# Nanobody mutations against Protein SCO1/2

The target is Protein SCO1/2 from Paracoccaceae, possibly a single domain of it: MGIDLGHGDYVLAGTDGQPFTEDTLRGAPTAVFFGFAHCPEVCPTTLSDIDRWQAELADAGEDPLRTYFVTVDPERDTVEMMADYVGWVPDVVGVSGSRDEIDKAIRAFRVYASKVPLEGGDYTMDHSAFVLLFDDRGNFFEPIRYQEELESAMAKIRQVTAM

The starting nanobody, numbered sequentially along its chain: QVQLVESGGGLVQAGGSLRLSCAASRRLDYFYSMAWFRQAPGKEREFVAKININDDSTTYGDSVKGRFTISRDNAEYLVYLQMDSLKPEDTAVYYCAAGVGQLPGEEEEDYDYWGQGTQVTVSS

Predicted structure:
Amino acid sequence: MGIDLGHGDYVLAGTDGQPFTEDTLRGAPTAVFFGFAHCPEVCPTTLSDIDRWQAELADAGEDPLRTYFVTVDPERDTVEMMADYVGWVPDVVGVSGSRDEIDKAIRAFRVYASKVPLEGGDYTMDHSAFVLLFDDRGNFFEPIRYQEELESAMAKIRQVTAM
Amino acid sequence: QVQLVESGGGLVQAGGSLRLSCAASRRLDYFYSMAWFRQAPGKEREFVAKININDDSTTYGDSVKGRFTISRDNAEYLVYLQMDSLKPEDTAVYYCAAGVGQLPGEEEEDYDYWGQGTQVTVSS
Repeated sequence: MGIDLGHGDYVLAGTDGQPFTEDTLRGAPTAVFFGFAHCPEVCPTTLSDIDRWQAELADAGEDPLRTYFVTVDPERDTVEMMADYVGWVPDVVGVSGSRDEIDKAIRAFRVYASKVPLEGGDYTMDHSAFVLLFDDRGNFFEPIRYQEELESAMAKIRQVTAM
Repeated sequence: QVQLVESGGGLVQAGGSLRLSCAASRRLDYFYSMAWFRQAPGKEREFVAKININDDSTTYGDSVKGRFTISRDNAEYLVYLQMDSLKPEDTAVYYCAAGVGQLPGEEEEDYDYWGQGTQVTVSS
């Protein structure tokens, strides 16, 4: 009946030592964001927003939001690199894996990512910028848009956790 | 559940204009993109126009470019298709579509929700 976003046969590795699969979306309300460590602005801004959301929950005595940062650039973002990248934000698990498994996850979450060549043989990535919220049954609930106002984002987070 | 309801279809003479409306049961910013498709008898469903909800960028099918305009009203949860300089070839059932996936939005499979359609008939 609902949208089956995030459902598929991908198997990825989290910085918490646990696999990330479609089953990961069940058991607690969950936020999922697709990005990469060499992202110049969108990903650091989004991680800062996530840190702010977690602080708001903590200040209110509420449980933190289970949050996954999935790389779209596994060739450069190993699990170890992801741990360094997200480690300054509490309650965020970095996720990486093989290119094939990441591509399965990209398709399952219906996001996009592509390499954009830079001069000098380097590259960046075009990718989706929304944080995707899932309820505790693993069903897609709402997007949180890039730089969404705090009050609006917190309302969505509290609604999905009250479910 | 998301529902989309089209209205504004009807009979119009060639060279005329018509505006279609699509009412969504949710705030438009729940979706990544919204679009219009059409299907003439005996033909496959054809992409007409798309609007990206995040930045209002628009894309049009070649056969309607310059004649049709997609727009939206966030407060009323409406998406419009303004159709000008209508031709008999524009005769079709027009469908509103909405997607939550961050996809290109020019193919039927990119969309998650569909309306029932509204008939547009352009007479010569």

All structures and binding effects described here are computed predictions, and none has been measured.

1. What does Gln102→Lys do to the starting nanobody, which serves as the template until a variant improves on it? Gln102, in the CDR3 loop, rests against target Ser128 and Phe130, hydrogen-bonds to the Ala129 backbone and pairs backbone to backbone with Arg110. Predicted affinity decreases sharply, and the template stands. The variant has no reliable placement on the target, perhaps because a long, positive side chain fits poorly so near Arg110.

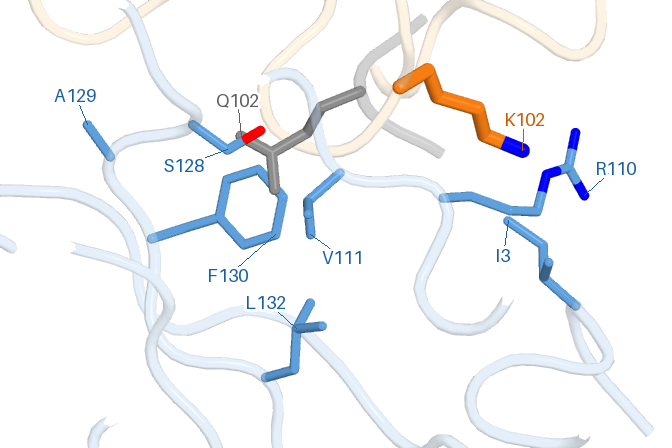
Gln102→Lys near target Arg110, Ser128 and Phe130, with the old side chain gray, the new one orange and target residues blue. Only one of the repeated predictions is pictured each time, with dashes for its possible hydrogen bonds; the text counts only contacts that most of the models share.

2. How does the nanobody fare with Gln102→Phe and Leu103→Phe? Gln102 makes the contacts just described, and its neighbor Leu103 lies against target Arg110. The pair brings a large predicted loss and is dropped. No convincing complex emerges. Two rigid rings may crowd this stretch of CDR3, though either could be responsible alone.

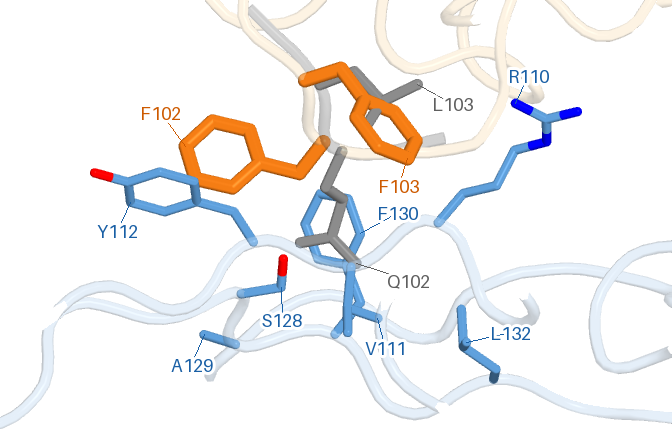
Gln102→Phe and Leu103→Phe beside target Arg110, Ser128 and Phe130.

3. What follows from Gly101→Trp with Leu103→Trp? In CDR3, Gly101 only grazes target Arg110, while Leu103 leans on it. The variant is far less likely to bind, by the model, so the template is unchanged. Its position on the target is unresolved. Tryptophan may need more room than the loop has, and replacing glycine also restricts how the backbone can bend.

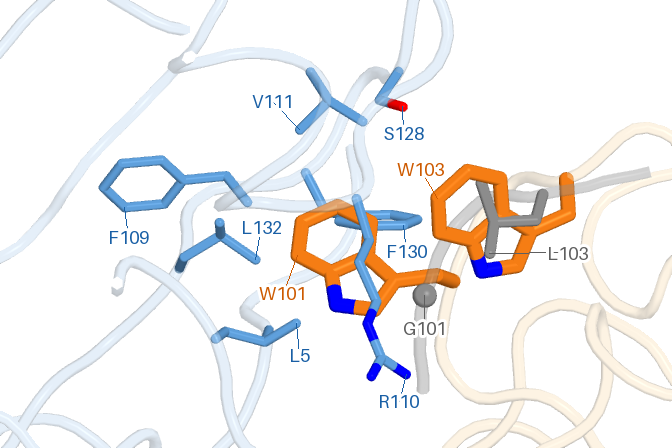
Gly101→Trp and Leu103→Trp near target Arg110, Val111 and Phe130.

4. What is the effect of Phe31→Met plus Asp112→Ala? Phe31, in CDR1, has no steady target contact, whereas Asp112, in CDR3, touches target Ile3 and forms a salt bridge with Arg110. Computed binding goes down steeply, and neither mutation is kept. There is no dependable complex to inspect. Alanine cannot make the salt bridge, a plausible cost, but the change at 31 may matter as much.

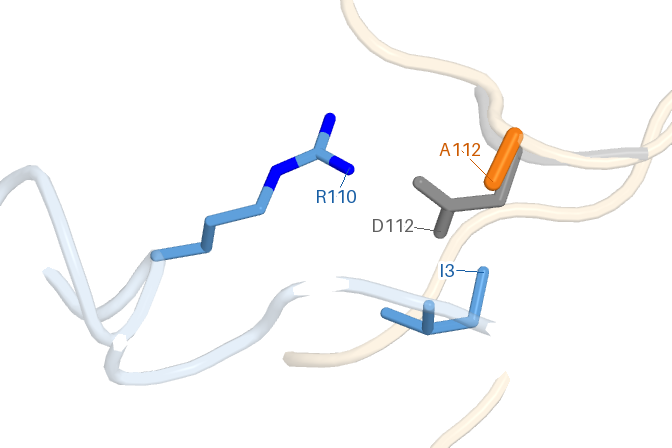
Asp112→Ala, overlaid on the template's pose, with target Ile3 and Arg110.

5. How do Tyr32→Val and Leu103→Asp compare with the template? Tyr32 in CDR1 sits against target Phe130, and Leu103 against Arg110. They produce a large predicted loss and are set aside. The model cannot place the variant with confidence. Valine may be too short to reach Phe130, and aspartate, although opposite in charge to Arg110, lacks leucine's nonpolar bulk.

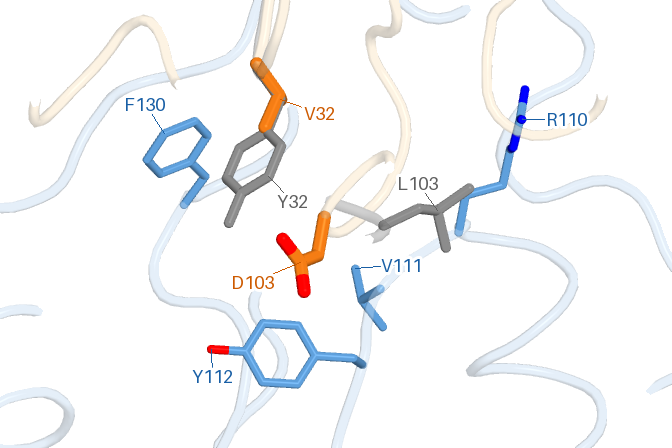
Tyr32→Val and Leu103→Asp, overlaid on the template's pose, near target Phe130 and Arg110.

6. What happens with Phe31→Leu and Leu103→Ile? The binder's Phe31 makes no lasting contact with the target, and Leu103 touches Arg110. Predicted affinity decreases greatly, leaving the template in place. No trustworthy pose is found, even though both positions stay hydrophobic. Shape may therefore matter at one or both: leucine lacks a flat ring, and isoleucine branches closer to the backbone than leucine does.

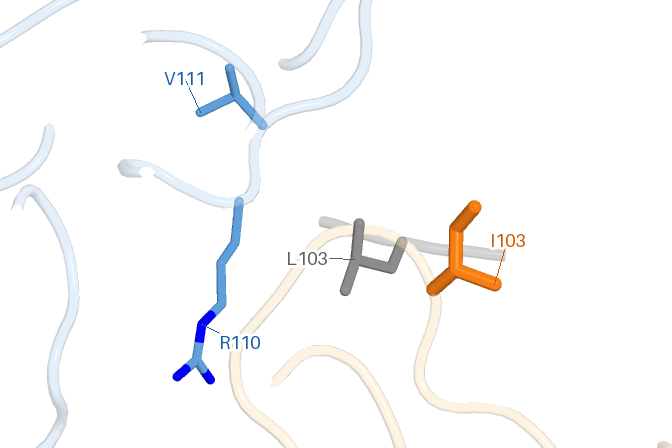
Leu103→Ile next to target Arg110 and Val111.

7. Where do Arg27→Lys and Asp112→Ser lead? Arg27, in CDR1, forms a salt bridge with target Glu142 and lies near the like-charged Lys156, while Asp112 bridges to Arg110 and touches Ile3. By the model, this variant is much less likely to bind, and it is discarded. Its placement is uncertain. Lysine preserves the charge at 27 but serine removes it at 112, making the Arg110 salt bridge the likelier, though unproven, explanation.

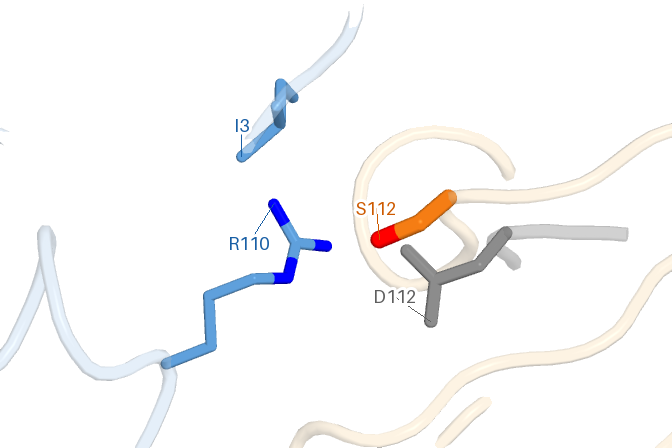
Asp112→Ser beside target Ile3 and Arg110.

8. What comes of Gln102→Asp with Tyr113→Trp? Gln102 contacts target Arg110, Ser128, Ala129 and Phe130, and Tyr113, at the end of CDR3, only brushes Ile3. Computed binding goes up, and this variant becomes the template. Asp102 keeps the backbone pairing with Arg110 and the packing on Ser128 and Phe130, trades the Ala129 hydrogen bond for one to Ser128, and touches target Tyr112. Trp113 settles against Ile3. Elsewhere, binder Phe31 and Val100 gain backbone hydrogen bonds with Arg145 and Arg110 respectively, while Asn54 leaves Phe130 and Glu109 loses its bond with Arg110. A short acid may suit the site between serine and arginine, and a larger ring may cover Ile3 better, but this variant cannot separate the two.

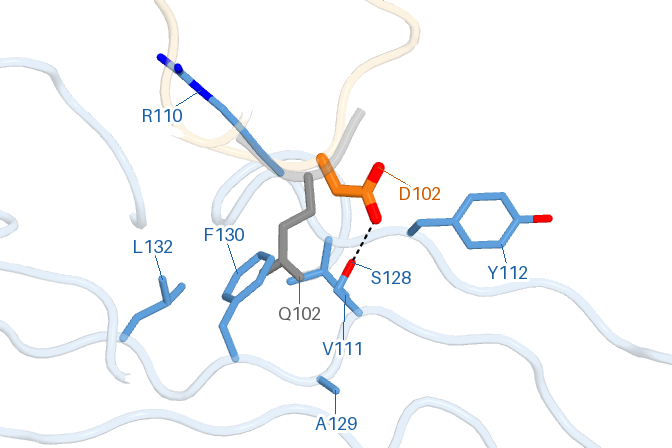
Gln102→Asp among target Arg110, Tyr112, Ser128 and Phe130.

9. How does this template respond to Phe31→Val and Leu103→Met? Phe31 now has a backbone hydrogen bond with target Arg145, and Leu103 still rests on Arg110. The result is a large predicted loss, so both mutations are left behind. No clear binding arrangement appears. Small, branched valine and flexible methionine may fail to hold their loops as the original residues do, with the share of each unknown.

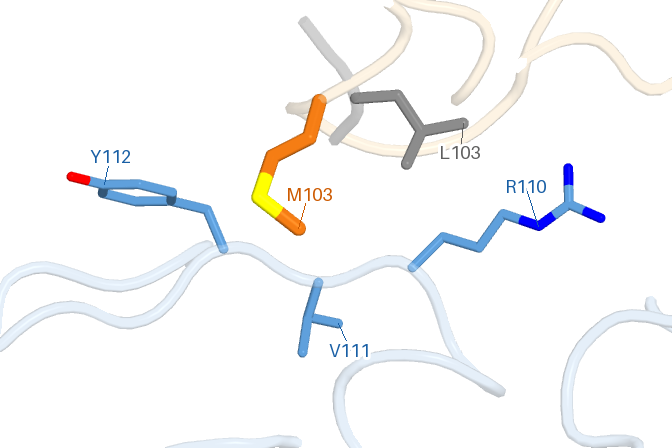
Leu103→Met near target Arg110, Val111 and Tyr112.

10. What does Leu103→Gly do alone? The leucine's only target partner is Arg110. Predicted affinity decreases markedly, and the template keeps Leu103. The variant cannot be positioned reliably, and here a single mutation is responsible. Glycine removes the side chain and loosens the backbone, which suggests that leucine helps hold CDR3 in shape as well as touching the target.

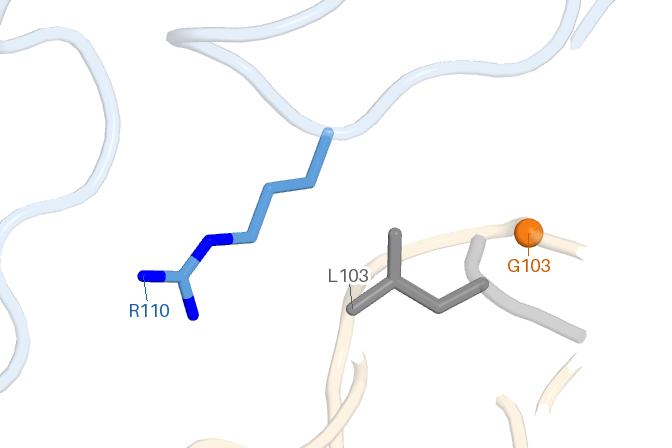
Leu103→Gly opposite target Arg110.

11. And what does Phe31→Met do alone? Binder Phe31 engages the target through its backbone hydrogen bond with Arg145. Computed binding goes down a long way, and Phe31 stays. No credible pose is obtained. The contacts do not explain this, since methionine has the same backbone. The ring may support CDR1 from within, which could also account for the earlier variants that replaced it.

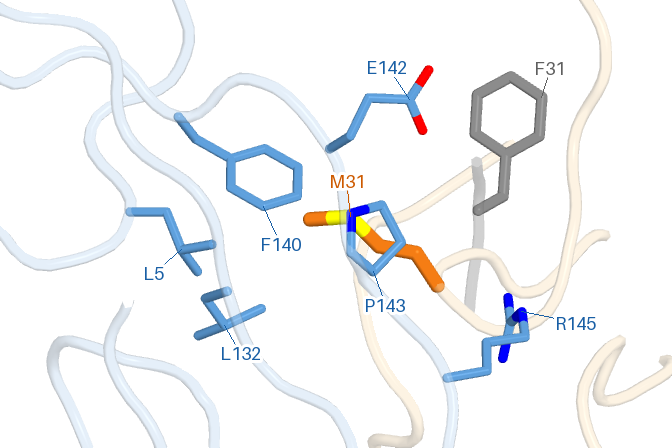
Phe31→Met, overlaid on the template's pose, near target Phe140, Pro143 and Arg145.

12. What is the result of Tyr32→Phe? The binder's tyrosine lies against target Phe130. This mutation yields a predicted gain and joins the template. Phe32 keeps Phe130 and also reaches Phe140 and Pro143. Without the hydroxyl, a polar group that is costly to bury, the ring probably nestles more easily into this nonpolar patch.

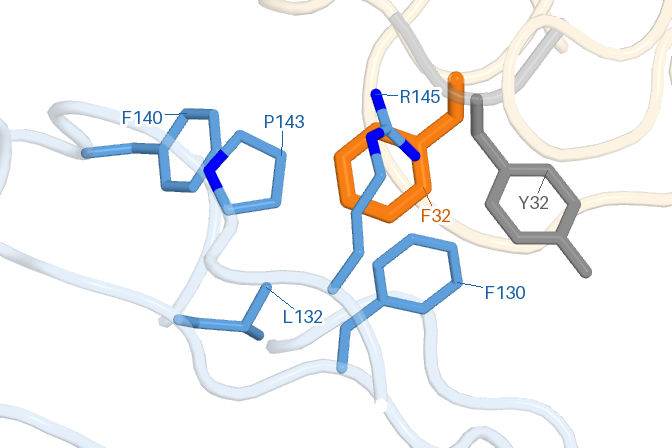
Tyr32→Phe with target Phe130, Phe140 and Pro143.

13. How do Asn54→Leu and Glu109→Asp affect the design? In the current template, Asn54 in CDR2 again touches target Phe130, and Glu109 in CDR3 just skims Met1. Predicted affinity is about the same, so the template is retained. Leu54 contacts Phe130, Pro143 and Arg145, with a backbone hydrogen bond to the arginine, while Asp109 has no steady partner. Binder Phe32 picks up target Leu132, but Asp29 and Phe31 lose their backbone bonds with Arg145. The added and lost contacts may roughly cancel.

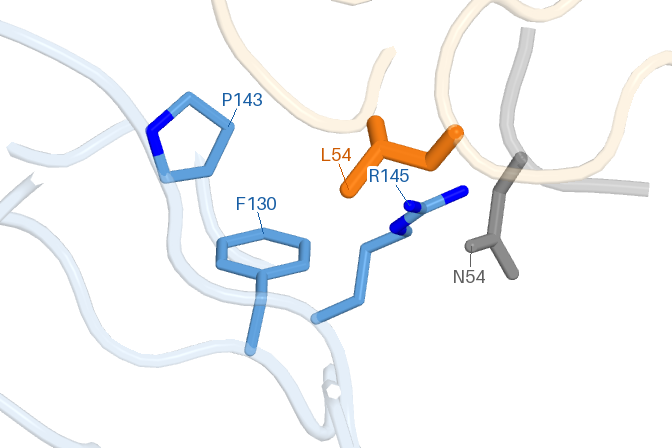
Asn54→Leu facing target Phe130, Pro143 and Arg145.

14. What about Ser33→Asn together with Asn54→Gln? Ser33, in CDR1, has no regular target contact, and Asn54 touches Phe130. The variant is more likely to bind, by the model, and takes over as the template. Gln54 extends across Phe130, Pro143 and Arg145, while Asn33 makes no steady contact. Binder Asp29 and Phe31 again lose their backbone bonds with Arg145. Glutamine's reach may help, but leucine touched the same residues without a net benefit, so an indirect effect of Asn33 on the loops is also possible.

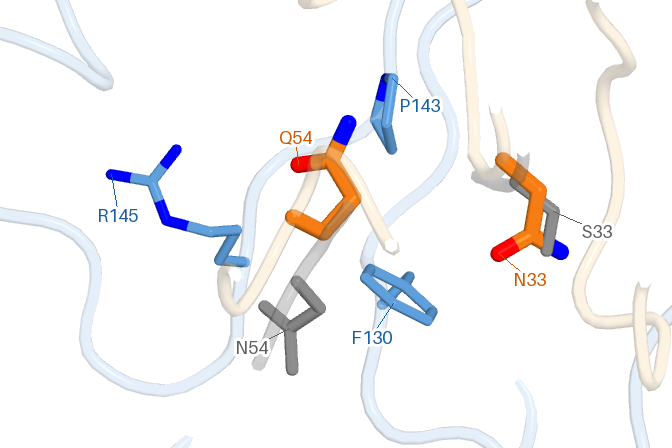
Ser33→Asn and Asn54→Gln near target Phe130, Pro143 and Arg145.

15. What changes with Gln54→Leu and Trp113→Tyr? Gln54 spans target Phe130, Pro143 and Arg145, and Trp113 covers Ile3. Computed binding holds roughly level, and neither mutation is adopted. Leu54 retains those partners, and Tyr113 packs against Ile3 and hydrogen-bonds to its backbone. Binder Asp29 gains contact with Glu142 and a salt bridge with Lys156, Phe32 reaches Leu132, and Leu103 slips off Arg110. Both replacements seem able to do much the same job as the residues they displace.

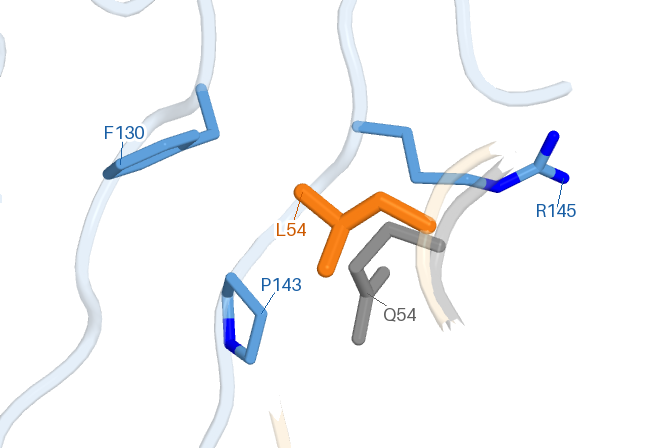
Gln54→Leu, from the variant that also carries Trp113→Tyr, with target Phe130, Pro143 and Arg145.

16. How does Gln54→Leu fare by itself? The template's glutamine again starts against target Phe130, Pro143 and Arg145. There is no clear predicted gain or loss, and Gln54 remains. Leu54 touches Phe130 and Arg145 but not Pro143, and binder Leu103 leaves Arg110. Position 54 apparently accepts a polar or nonpolar side chain of this size, and Leu103's importance may lie more in loop shape than in that contact. The similar result with either ring at 113 also hints that Asp102 drove the predicted gain in variant 8.

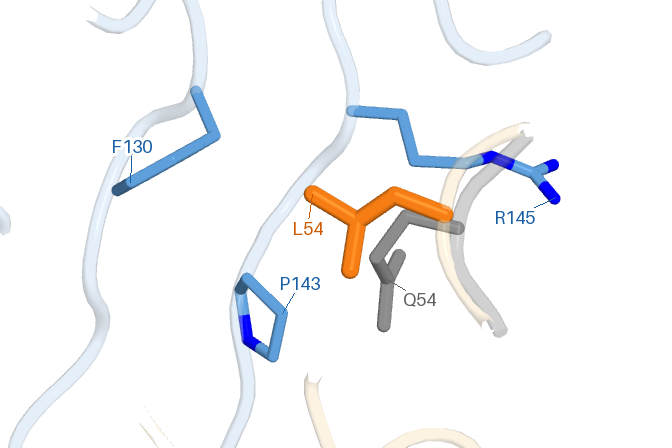
Gln54→Leu alone, beside target Phe130, Pro143 and Arg145.

17. What do Val100→Leu and Asp102→Glu bring? In CDR3, Val100 sits against target Ile3 and Phe140 and has a backbone hydrogen bond with Arg110. Asp102 pairs with the Arg110 backbone, hydrogen-bonds to Ser128 and packs on Ser128 and Phe130. Predicted affinity decreases sharply, and the template stands. The model finds no dependable pose. Each side chain grows by one carbon with little change in chemistry, so a tight fit at one or both sites is the likely reason.

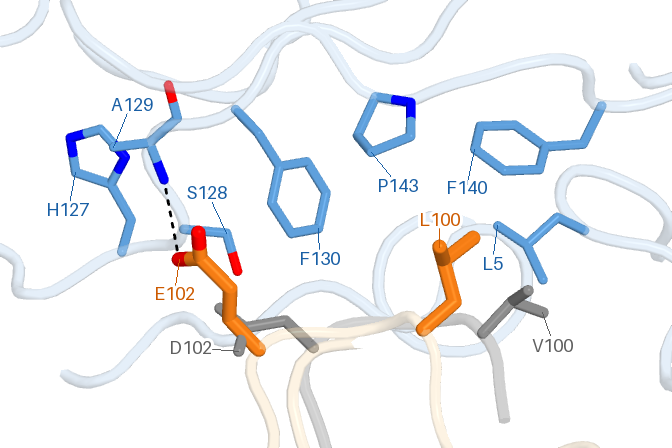
Val100→Leu and Asp102→Glu near target Ser128, Phe130 and Phe140.

The best design overall is variant 14, which carries Tyr32→Phe, Ser33→Asn, Asn54→Gln, Gln102→Asp and Tyr113→Trp. It has a confidently modelled interface and a large predicted gain over the starting nanobody.

Its sequence is: QVQLVESGGGLVQAGGSLRLSCAASRRLDYFFNMAWFRQAPGKEREFVAKINIQDDSTTYGDSVKGRFTISRDNAEYLVYLQMDSLKPEDTAVYYCAAGVGDLPGEEEEDYDWWGQGTQVTVSS

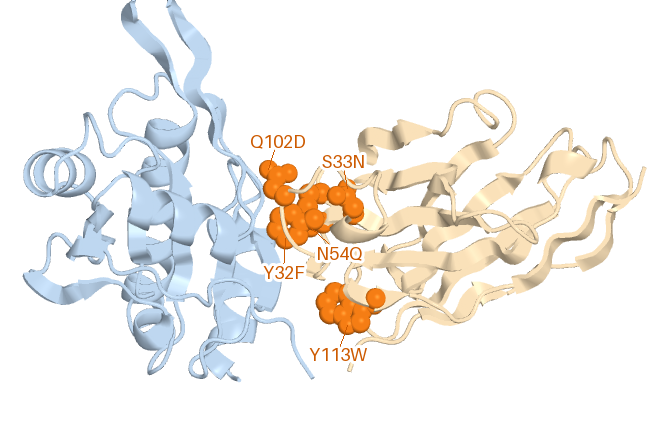
The whole final complex, with the target pale blue, the binder pale orange and the side chains that differ from the start as orange spheres.

Against this target, the predictions favor nonpolar cover for the patch formed by Phe130, Phe140 and Pro143. Phenylalanine at binder position 32 suits it better than tyrosine, with Tyr30 and Val100 also resting on Phe140. At the patch's edge, position 54 takes glutamine or leucine about equally well, and the best design pairs it with Asn33, whose own contribution is unknown.

The predictions also favor a closely fitted CDR3 around target Arg110: backbone hydrogen bonds from Val100 and Asp102, a short acid at 102 that also bonds to Ser128, leucine at 103 and a salt bridge from Asp112. Tryptophan or tyrosine at 113 covers target Ile3, while binder Arg26 and Arg27 supply positive partners for Glu142.

The clearest changes to avoid are lysine at 102, glycine at 103 and methionine at 31, each a large predicted loss by itself. Other replacements of Phe31 or Leu103, removal of the charge at 112, and larger side chains at 100 to 102 also fare poorly in the model, though only in combinations that leave the individual costs uncertain.